# Reading a nanobody interface on Cmr5, one mutation at a time

A tyrosine on a helix was the landmark of this binding site, with nanobody side chains gathered around it and nanobody backbone hydrogen bonding to it. It belonged to the target, the CRISPR type III-B/RAMP module-associated protein Cmr5 from Halanaerobiales. The binder was a 116-residue nanobody (VHH). All the structures and binding effects described here came from computational prediction, and none was measured at the bench.

Target sequence: MENKNVSLQISAYSYKCITEISDKKYKAKYKTIAKKLGQMILKNGLIQTLVFLHSKNKDEHKQLIKHLVKWWEKTSRLDGSLVTKEIDYEDEEMSTANQKALEKVTQLSSKNYKLYTKESLKLSIWLARLADGMIADEE

Starting nanobody: QVQLQESGGGLVQAGGSLRLSCVASGRLSIGTILVWFRQAPGKERKFVAAILADEIRYAESVKGRFTISRDNAKNTVHLQMNSLKPEDTAVYYCHSLDLDTWAKYWGKGTQVTVSS

Structure prediction before any mutation:
């Protein structure tokens, strides 16, 4: 059955994301925003959500944008190169790379924008649930 | 209902090794994340290592010293801890998260004390 194999691709990526931030000082703040991510995308759309996160630009927001962008690069359900082709998070400051990604998203065709939005919503569910399961609250 | 039981903690000299085990009372699916956390006195609970199927992740502070492994036939996850340091002193907790049902379980913890 296909559900388990599809879930393993996005679940493995999401688990990597959450473990990556699990020993950071901002982990609880990341959990808070990750749990809201899907609702923000549904209500305001992907571009407006990215603009909001980038305008806040704290560690948790920067990391969440990076996690979205790296998912677009990794998933076989998108042509991630439309956004990620000239972005290198290892060689660039995270804010600069995130700004480039946001600019490229605004240039996507309607068809590709819908695909990116759909994948971002799928990821948002996994990030929210894994963060809830693996990261303690600040309180 | 799944219960998790940790074992293998104890007192060890710095530079020594311990092997922790966590046994689940019920069957854990291949899509279950198994996680080790630790909590030092007066500190928040911190991520140590996780395994999902064959995908393994470690906190930076333990990379190269700790090894997580899973024995699906015995419903057991292990944490091999080598080159132990006093800062590894903590209660170590086993945690499971089932990715199909989102059910979460915690063990009661096992104390590891590393003396200098």
């Amino acid at each position: 059955m296909e559900n388990k194999n599809v879930s393993l691709q996005i679940s493995a990526y999401s688990y990597k994301c959450i473990t990556e931030i699990s020993d950071k000082k901002y982990k609880a703040k990341y959990k808070t925003i990750a749990k809201k991510l899907g609702q923000m995308i549904l209500k305001n759309g992907l571009i407006q959500t990215l603009v909001f996160l980038h305008s806040k630009n704290k560690d948790e927001h920067k990391q969440l944008i990076k996690h979205l962008v790296k998912w677009w690069e990794k998933t076989s359900r998108l042509d991630g190169s439309l956004v990620t082709k000239e972005i290198d998070y290892e060689d660039e400051e995270m804010s600069t790379a995130n700004q480039k990604a946001l600019e490229k998203v605004t240039q996507l065709s309607s068809k590709n924008y819908k695909l990116y939005t759909k994948e971002s919503l799928k990821l948002s569910i996994w990030l929210a649930r894994l963060a809830d399961g693996m990261i303690a609250d600040e309180e | 209902q799944v219960q998790l039981q940790e074992s293998g903690g104890g007192l060890v000299q710095a530079g020594g090794s311990l092997r922790l085990s966590c046994v689940a009372s019920g069957r854990l699916s291949i899509g279950t994340i198994l996680v080790w956390f630790r909590q030092a006195p007066g500190k928040e609970r911190k991520f140590v290592a996780a395994i999902l199927a064959d995908e393994i992740r470690y906190a930076e502070s333990v990379k190269g010293r700790f090894t997580i492994s899973r024995d699906n036939a015995k419903n057991t996850v292990h944490l091999q801890m080598n080159s132990l340091k006093p800062e590894d002193t903590a209660v170590y907790y086993c945690h499971s998260l089932d990715l199909d049902t989102w059910a979460k379980y915690w063990g009661k913890g096992t104390q590891v004390t590393v003396s200098s």

Residues were numbered sequentially along each chain, so the nanobody positions do not follow an antibody numbering scheme.

That tyrosine was target Tyr15. In the starting model, the binder's CDR2 lay against it and the neighbouring target residues Lys16 and Thr19, while CDR3 covered a second helical stretch, from target Trp126 to Gly133. Binder Ile33, in CDR1, spanned the two regions by touching target Tyr15 and Met134. Each mutant was made from the working design, meaning the best sequence up to that point, and compared with it.

## 1. p.Trp102Gln

The p.Trp102Gln mutant was predicted to bind Cmr5 less tightly than the working design. Binder Trp102, in CDR3, had rested against target Trp126, Arg129 and Leu130. With glutamine there, the model could not place the nanobody reliably, so there were no trustworthy new contacts to read.

An aromatic ring, a leucine and the long stem of an arginine make a good surface for a broad indole. A smaller, polar amide probably could not cover it. Trp102 stayed.

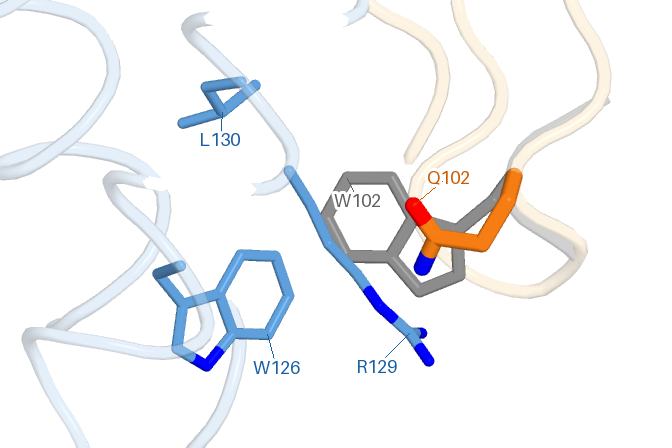
The p.Trp102Gln mutant laid onto the earlier design's pose, with the old side chain in gray, the new one in orange, and target Trp126, Arg129 and Leu130 in blue. Dashes in these pictures mark polar contacts in a single prediction; some don't hold up in repeat predictions, and the text doesn't count them.

## 2. p.Leu99Glu

Following p.Leu99Glu, predicted binding was reduced. Binder Leu99, also in CDR3, had leaned on target Trp126, whereas the glutamate mutant had no dependable binding geometry. A carboxylate is costly to strip of water, and a tryptophan face offers it little in return, which may explain the loss. The leucine was kept.

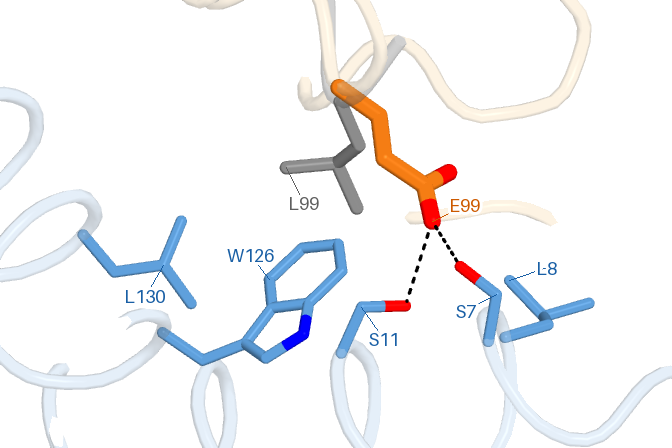
The p.Leu99Glu mutation among target Ser7, Leu8, Ser11, Trp126 and Leu130.

## 3. p.Arg57Tyr

For p.Arg57Tyr, the computed consequence for complex formation was a loss. Binder Arg57, in CDR2, had stretched along target Tyr15, Lys16 and Thr19 and hydrogen bonded to the threonine. Where the tyrosine mutant would sit was uncertain.

Tyrosine can also pack and hydrogen bond, but its rigid ring presumably could not follow the helix the way the flexible arginine had. The working design was unchanged.

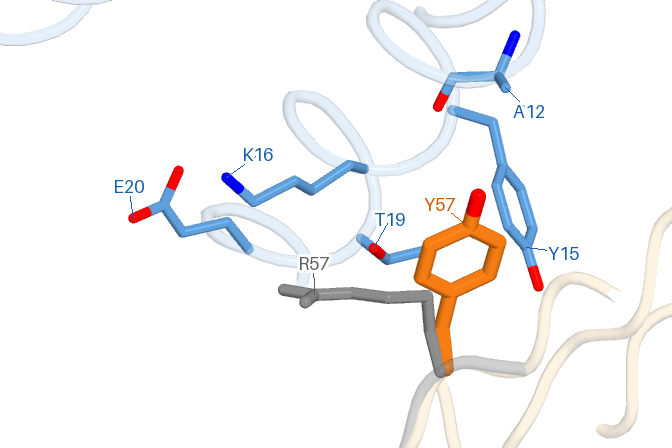
The p.Arg57Tyr mutant laid onto the earlier design's pose, near target Tyr15, Lys16 and Thr19.

## 4. p.Trp102Tyr

Benchmarked against the working design, p.Trp102Tyr ranked lower for predicted binding. The tryptophan's contacts with target Trp126, Arg129 and Leu130 again gave way to a complex too uncertain to interpret. Taken with the glutamine result, this suggested that an aromatic ring alone was insufficient and that the size and shape of the indole mattered. Binder Trp102 was retained.

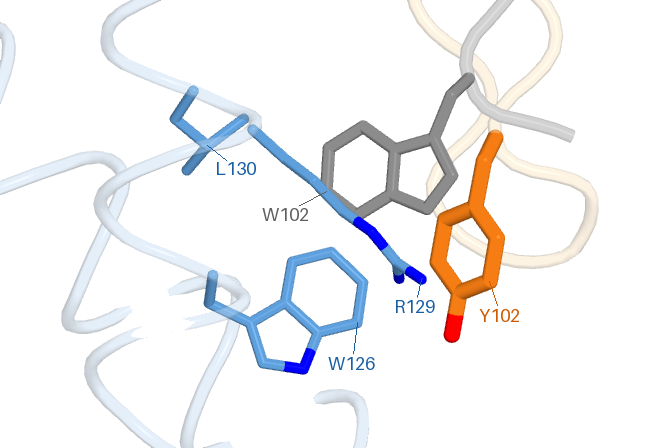
The p.Trp102Tyr mutation beside target Trp126, Arg129 and Leu130.

## 5. p.Ala53Arg

The p.Ala53Arg mutant was predicted to bind far more tightly than the working design. Binder Ala53, in CDR2, had made no consistent contact with the target, and the arginine just grazed target Leu8.

So light a touch did not explain so large a gain. One possibility was that the long side chain reached a part of the helix, around target Leu8 and the polar Ser11, that a methyl group could not. The mutation was carried forward into the working design.

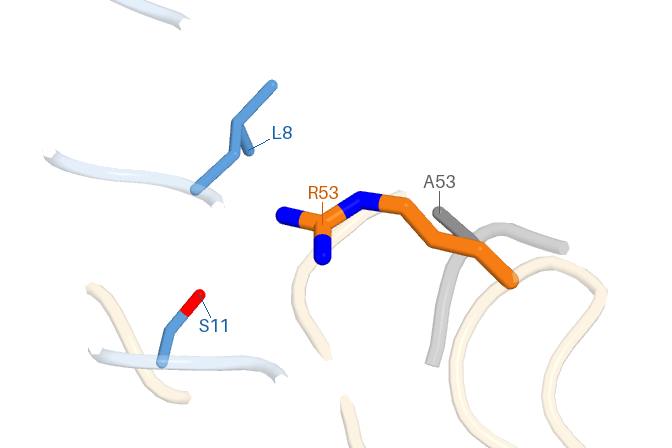
The p.Ala53Arg mutation with target Leu8 and Ser11.

## 6. p.Val35Ile

Following p.Val35Ile, modelled binding was sharply reduced. Binder Val35, at the end of CDR1, had only brushed target Met134, and the isoleucine mutant could not be positioned with confidence.

That faint contact offered little explanation. Perhaps there was no room for an extra carbon, either against the target or among the nanobody's own side chains. Valine stayed.

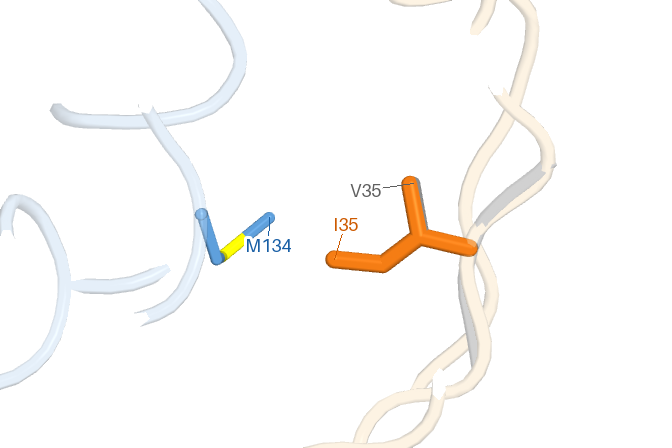
The p.Val35Ile mutant laid onto the earlier design's pose, next to target Met134.

## 7. p.Ile33Phe

The predicted effect of p.Ile33Phe on complex formation was a large loss. Binder Ile33 had nestled against both target Tyr15 and Met134, but with phenylalanine the model found no convincing arrangement. Both side chains are hydrophobic, so shape was the likelier problem: a longer, flat ring may not have fitted where the two halves of the site met. The mutation was dropped.

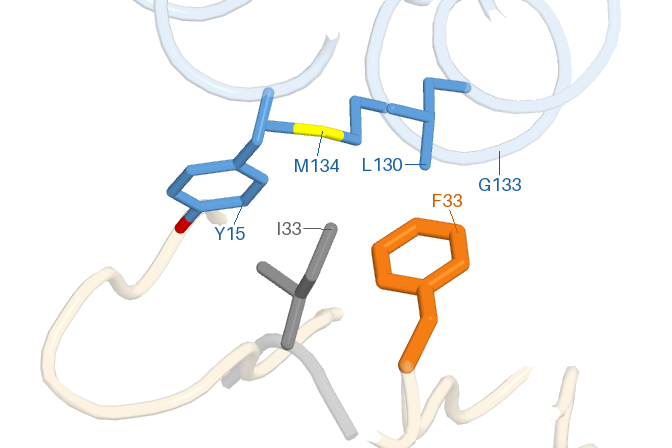
The p.Ile33Phe mutation among target Tyr15, Leu130, Gly133 and Met134.

## 8. p.Leu97Ile

Set against the working design, p.Leu97Ile ranked far lower for predicted binding. Binder Leu97, in CDR3, had sat against target Leu130 and Gly133, while isoleucine met Gly133 and Met134 instead. Elsewhere, binder Arg57 lost its contact with target Lys16, and binder Leu99 lost the one it had by now gained with target Leu130.

Isoleucine branches closer to the backbone than leucine does. Opposite a glycine, where the chains can approach closely, that difference may have been enough to disturb packing across the site. Leu97 was kept.

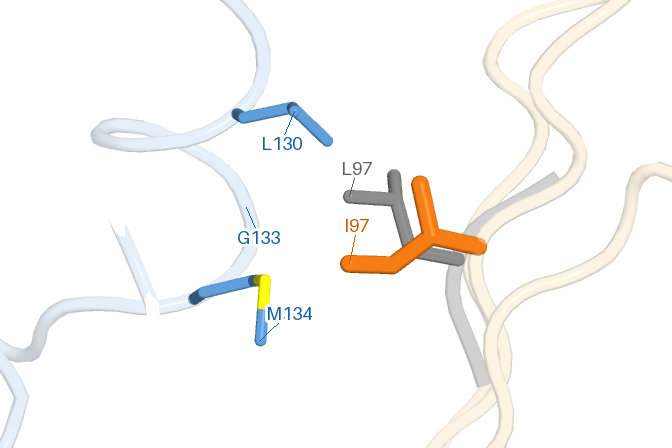
The p.Leu97Ile mutation facing target Leu130, Gly133 and Met134.

## 9. p.Leu99Gln

The p.Leu99Gln mutant was computed to bind much less tightly than the working design. Glutamine preserved the leucine's contacts with target Trp126 and Leu130 and even added a hydrogen bond to target Ser11.

An added hydrogen bond need not pay for itself, since both partners give up bonds to water. Here it apparently failed to offset placing a polar amide on a greasy patch. Binder Leu99 remained.

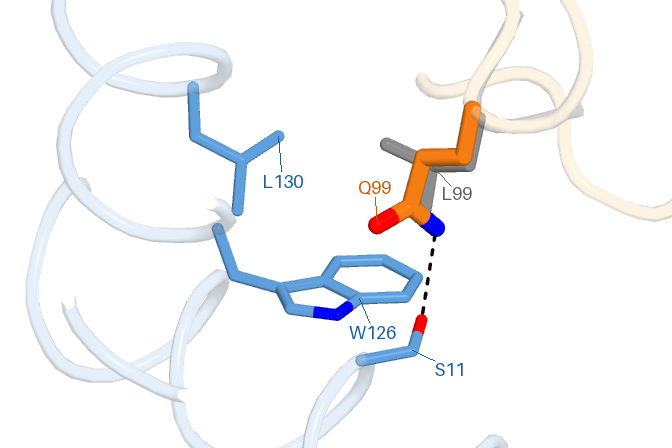
The p.Leu99Gln mutation with target Ser11, Trp126 and Leu130.

## 10. p.Ala59Val

After p.Ala59Val, predicted binding was reduced. Binder Ala59, at the far end of CDR2, had lain against Asp23 in a target loop. Valine still did so, but the backbone hydrogen bond from neighbouring binder Glu60 to Asp23 disappeared. The bulkier side chain plausibly held the chains slightly apart, and alanine was retained.

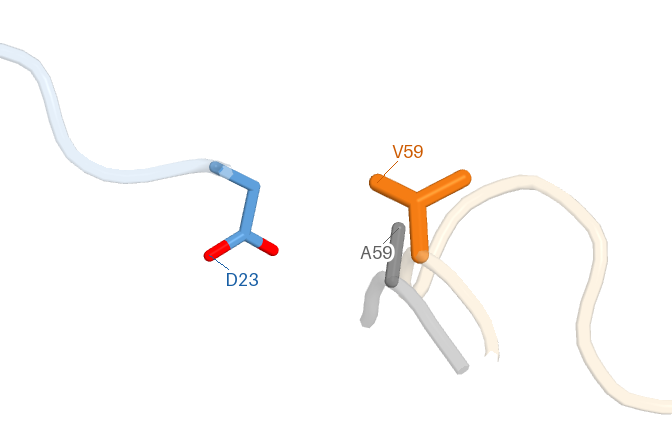
The p.Ala59Val mutation beside target Asp23.

## 11. p.Leu97Tyr

For p.Leu97Tyr, the modelled consequence was a large loss in complex formation. Tyrosine kept the leucine's contacts with target Leu130 and Gly133, and it also reached target Arg129 and hydrogen bonded to its backbone.

Those contacts did not account for the drop. Together with the isoleucine result, it hinted at a space fitted closely to leucine, where a different shape carried a cost. The mutation was discarded.

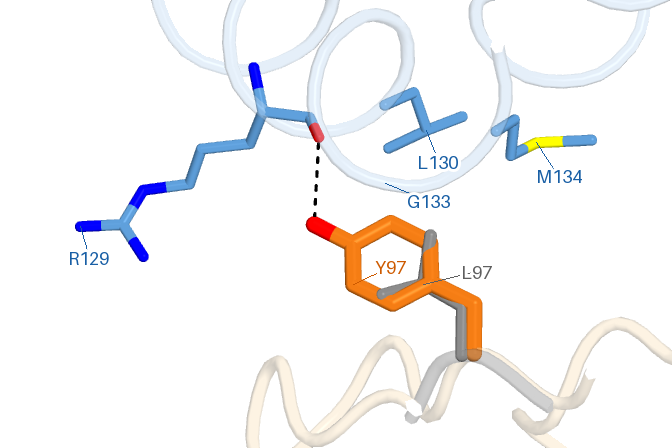
The p.Leu97Tyr mutation among target Arg129, Leu130, Gly133 and Met134.

## 12. p.Lys104Tyr

Compared with the working design, p.Lys104Tyr ranked far lower for computed binding. Binder Lys104, in CDR3, had formed a salt bridge with target Asp132. Tyrosine gave that up for a glancing contact with target Gly133. Losing the charge pair with almost no packing in exchange was the most likely cause, and the lysine stayed.

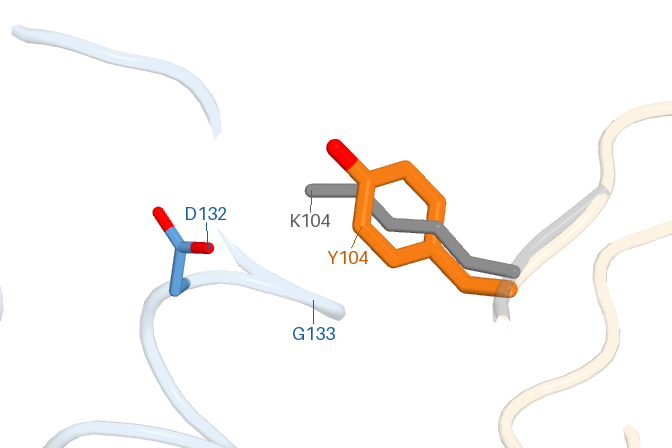
The p.Lys104Tyr mutation near target Asp132 and Gly133.

## 13. p.Ala59Asn

The p.Ala59Asn mutant was predicted to bind less tightly than the working design. Where binder Ala59 had fitted against target Asp23, asparagine made only marginal contact. Both a nonpolar and a polar replacement had now fared worse, which pointed to small size as alanine's advantage. The mutation was left out.

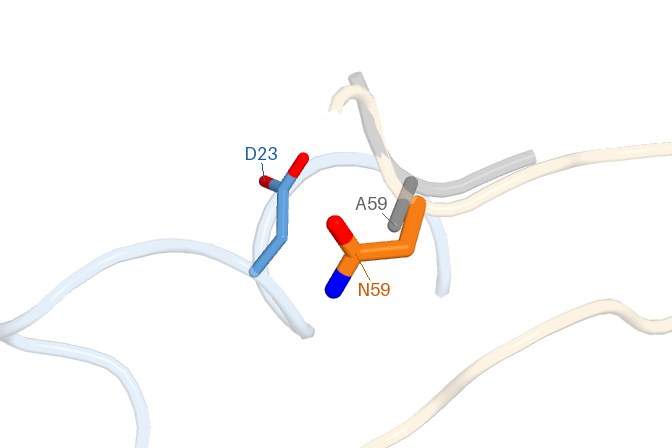
The p.Ala59Asn mutation beside target Asp23.

## 14. p.Gly31Asn

Following p.Gly31Asn, predicted binding was enhanced. Binder Gly31, in CDR1, had no persistent target contact, and asparagine lightly touched target Leu8.

That contact seemed too slight to be the whole explanation. Replacing glycine restricts a backbone's freedom, so the mutation may also have steadied the loop. Asn31 joined Arg53 in the working design.

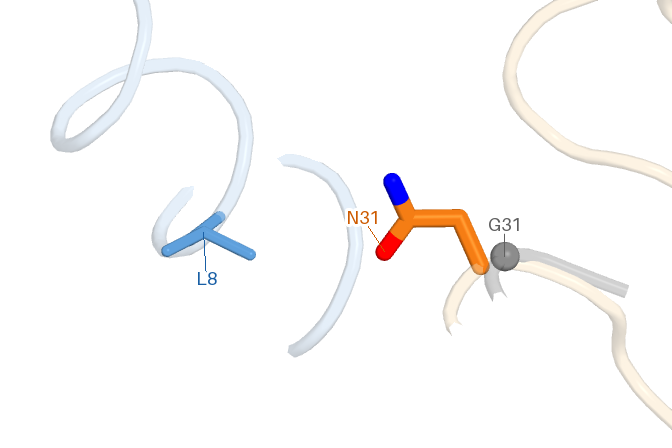
The p.Gly31Asn mutation near target Leu8.

## 15. p.Leu99Val

The computed effect of p.Leu99Val on complex formation was a large loss. Binder Leu99 had covered target Trp126 and Leu130, but valine reached only Trp126. Over in CDR2, binder Leu52 also lost a backbone hydrogen bond to target Tyr15.

Valine was nonpolar but short, while glutamate and glutamine were long enough but polar. The position therefore seemed to need both reach and hydrophobicity, and leucine was kept.

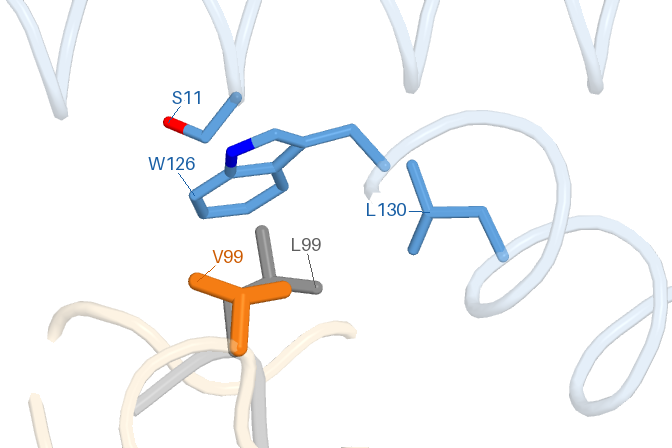
The p.Leu99Val mutation with target Ser11, Trp126 and Leu130.

## 16. p.Ile56Ala

Benchmarked against the working design, p.Ile56Ala ranked higher for predicted binding. This CDR2 position only skimmed target Tyr15, both before and after, so the contacts left the gain unexplained. It lay between binder Glu55 and Arg57, which both engaged Tyr15, and a smaller side chain might have let that segment settle more comfortably. The mutation was carried forward.

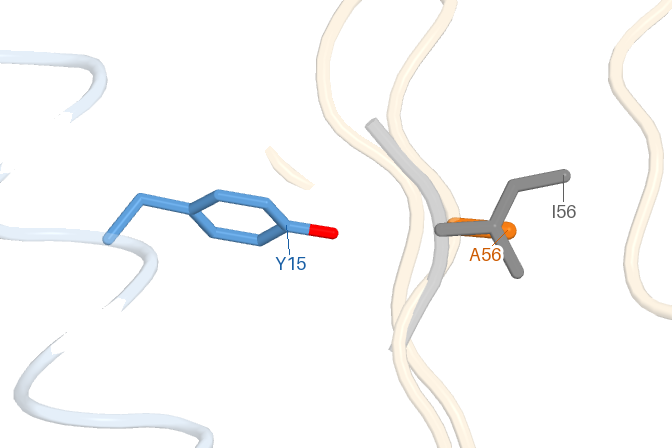
The p.Ile56Ala mutation near target Tyr15.

## The resulting design

The best design overall combined p.Gly31Asn, p.Ala53Arg and p.Ile56Ala. It ranked far above the starting nanobody for predicted binding, and its interface was modelled with confidence. In that model, binder Arg53 hydrogen bonded to target Ser11.

Final nanobody: QVQLQESGGGLVQAGGSLRLSCVASGRLSINTILVWFRQAPGKERKFVAAILRDEARYAESVKGRFTISRDNAKNTVHLQMNSLKPEDTAVYYCHSLDLDTWAKYWGKGTQVTVSS

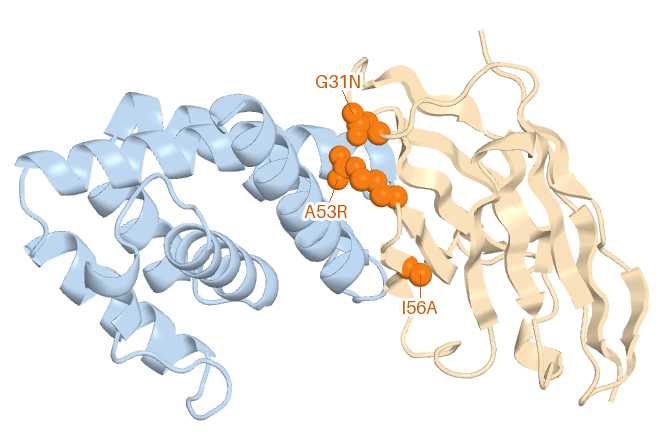
The whole final complex, with Cmr5 in pale blue, the nanobody in pale orange, and the side chains from p.Gly31Asn, p.Ala53Arg and p.Ile56Ala as orange spheres.

## What the predictions favored against Cmr5

Around target Tyr15, the favored binder held CDR2 close, with backbone hydrogen bonds from Ala50, Ile51, Leu52 and Glu55, while its framework Phe47 rested on target Thr19 and Ser22. Those positions were never varied, so their preferences remained untested. Nearby, the predictions favored a long, flexible arginine at binder position 57, a small alanine at 59 opposite target Asp23, and a compact isoleucine at 33 between target Tyr15 and Met134.

On the other helical stretch, they favored a closely fitted, hydrophobic CDR3. Binder Leu97 lay over target Gly133, binder Leu99 spanned target Trp126 and Leu130, and binder Trp102 covered that same pair along with target Arg129. Polar anchors completed the patch, with binder His95 bonding to the backbone of target Gly133 and a positive Lys104 pairing with target Asp132.

The predictions argued against extra bulk at binder positions 33, 35 and 59, polar or shorter side chains at 99, smaller ones at 102, reshaping Leu97, and trading Arg57 or Lys104 for tyrosine. Neither a conservative swap nor an added hydrogen bond made such changes safe. What they favored was leaving the packed core intact and adjusting positions that had made little or no contact, with asparagine at 31, arginine at 53 and alanine at 56.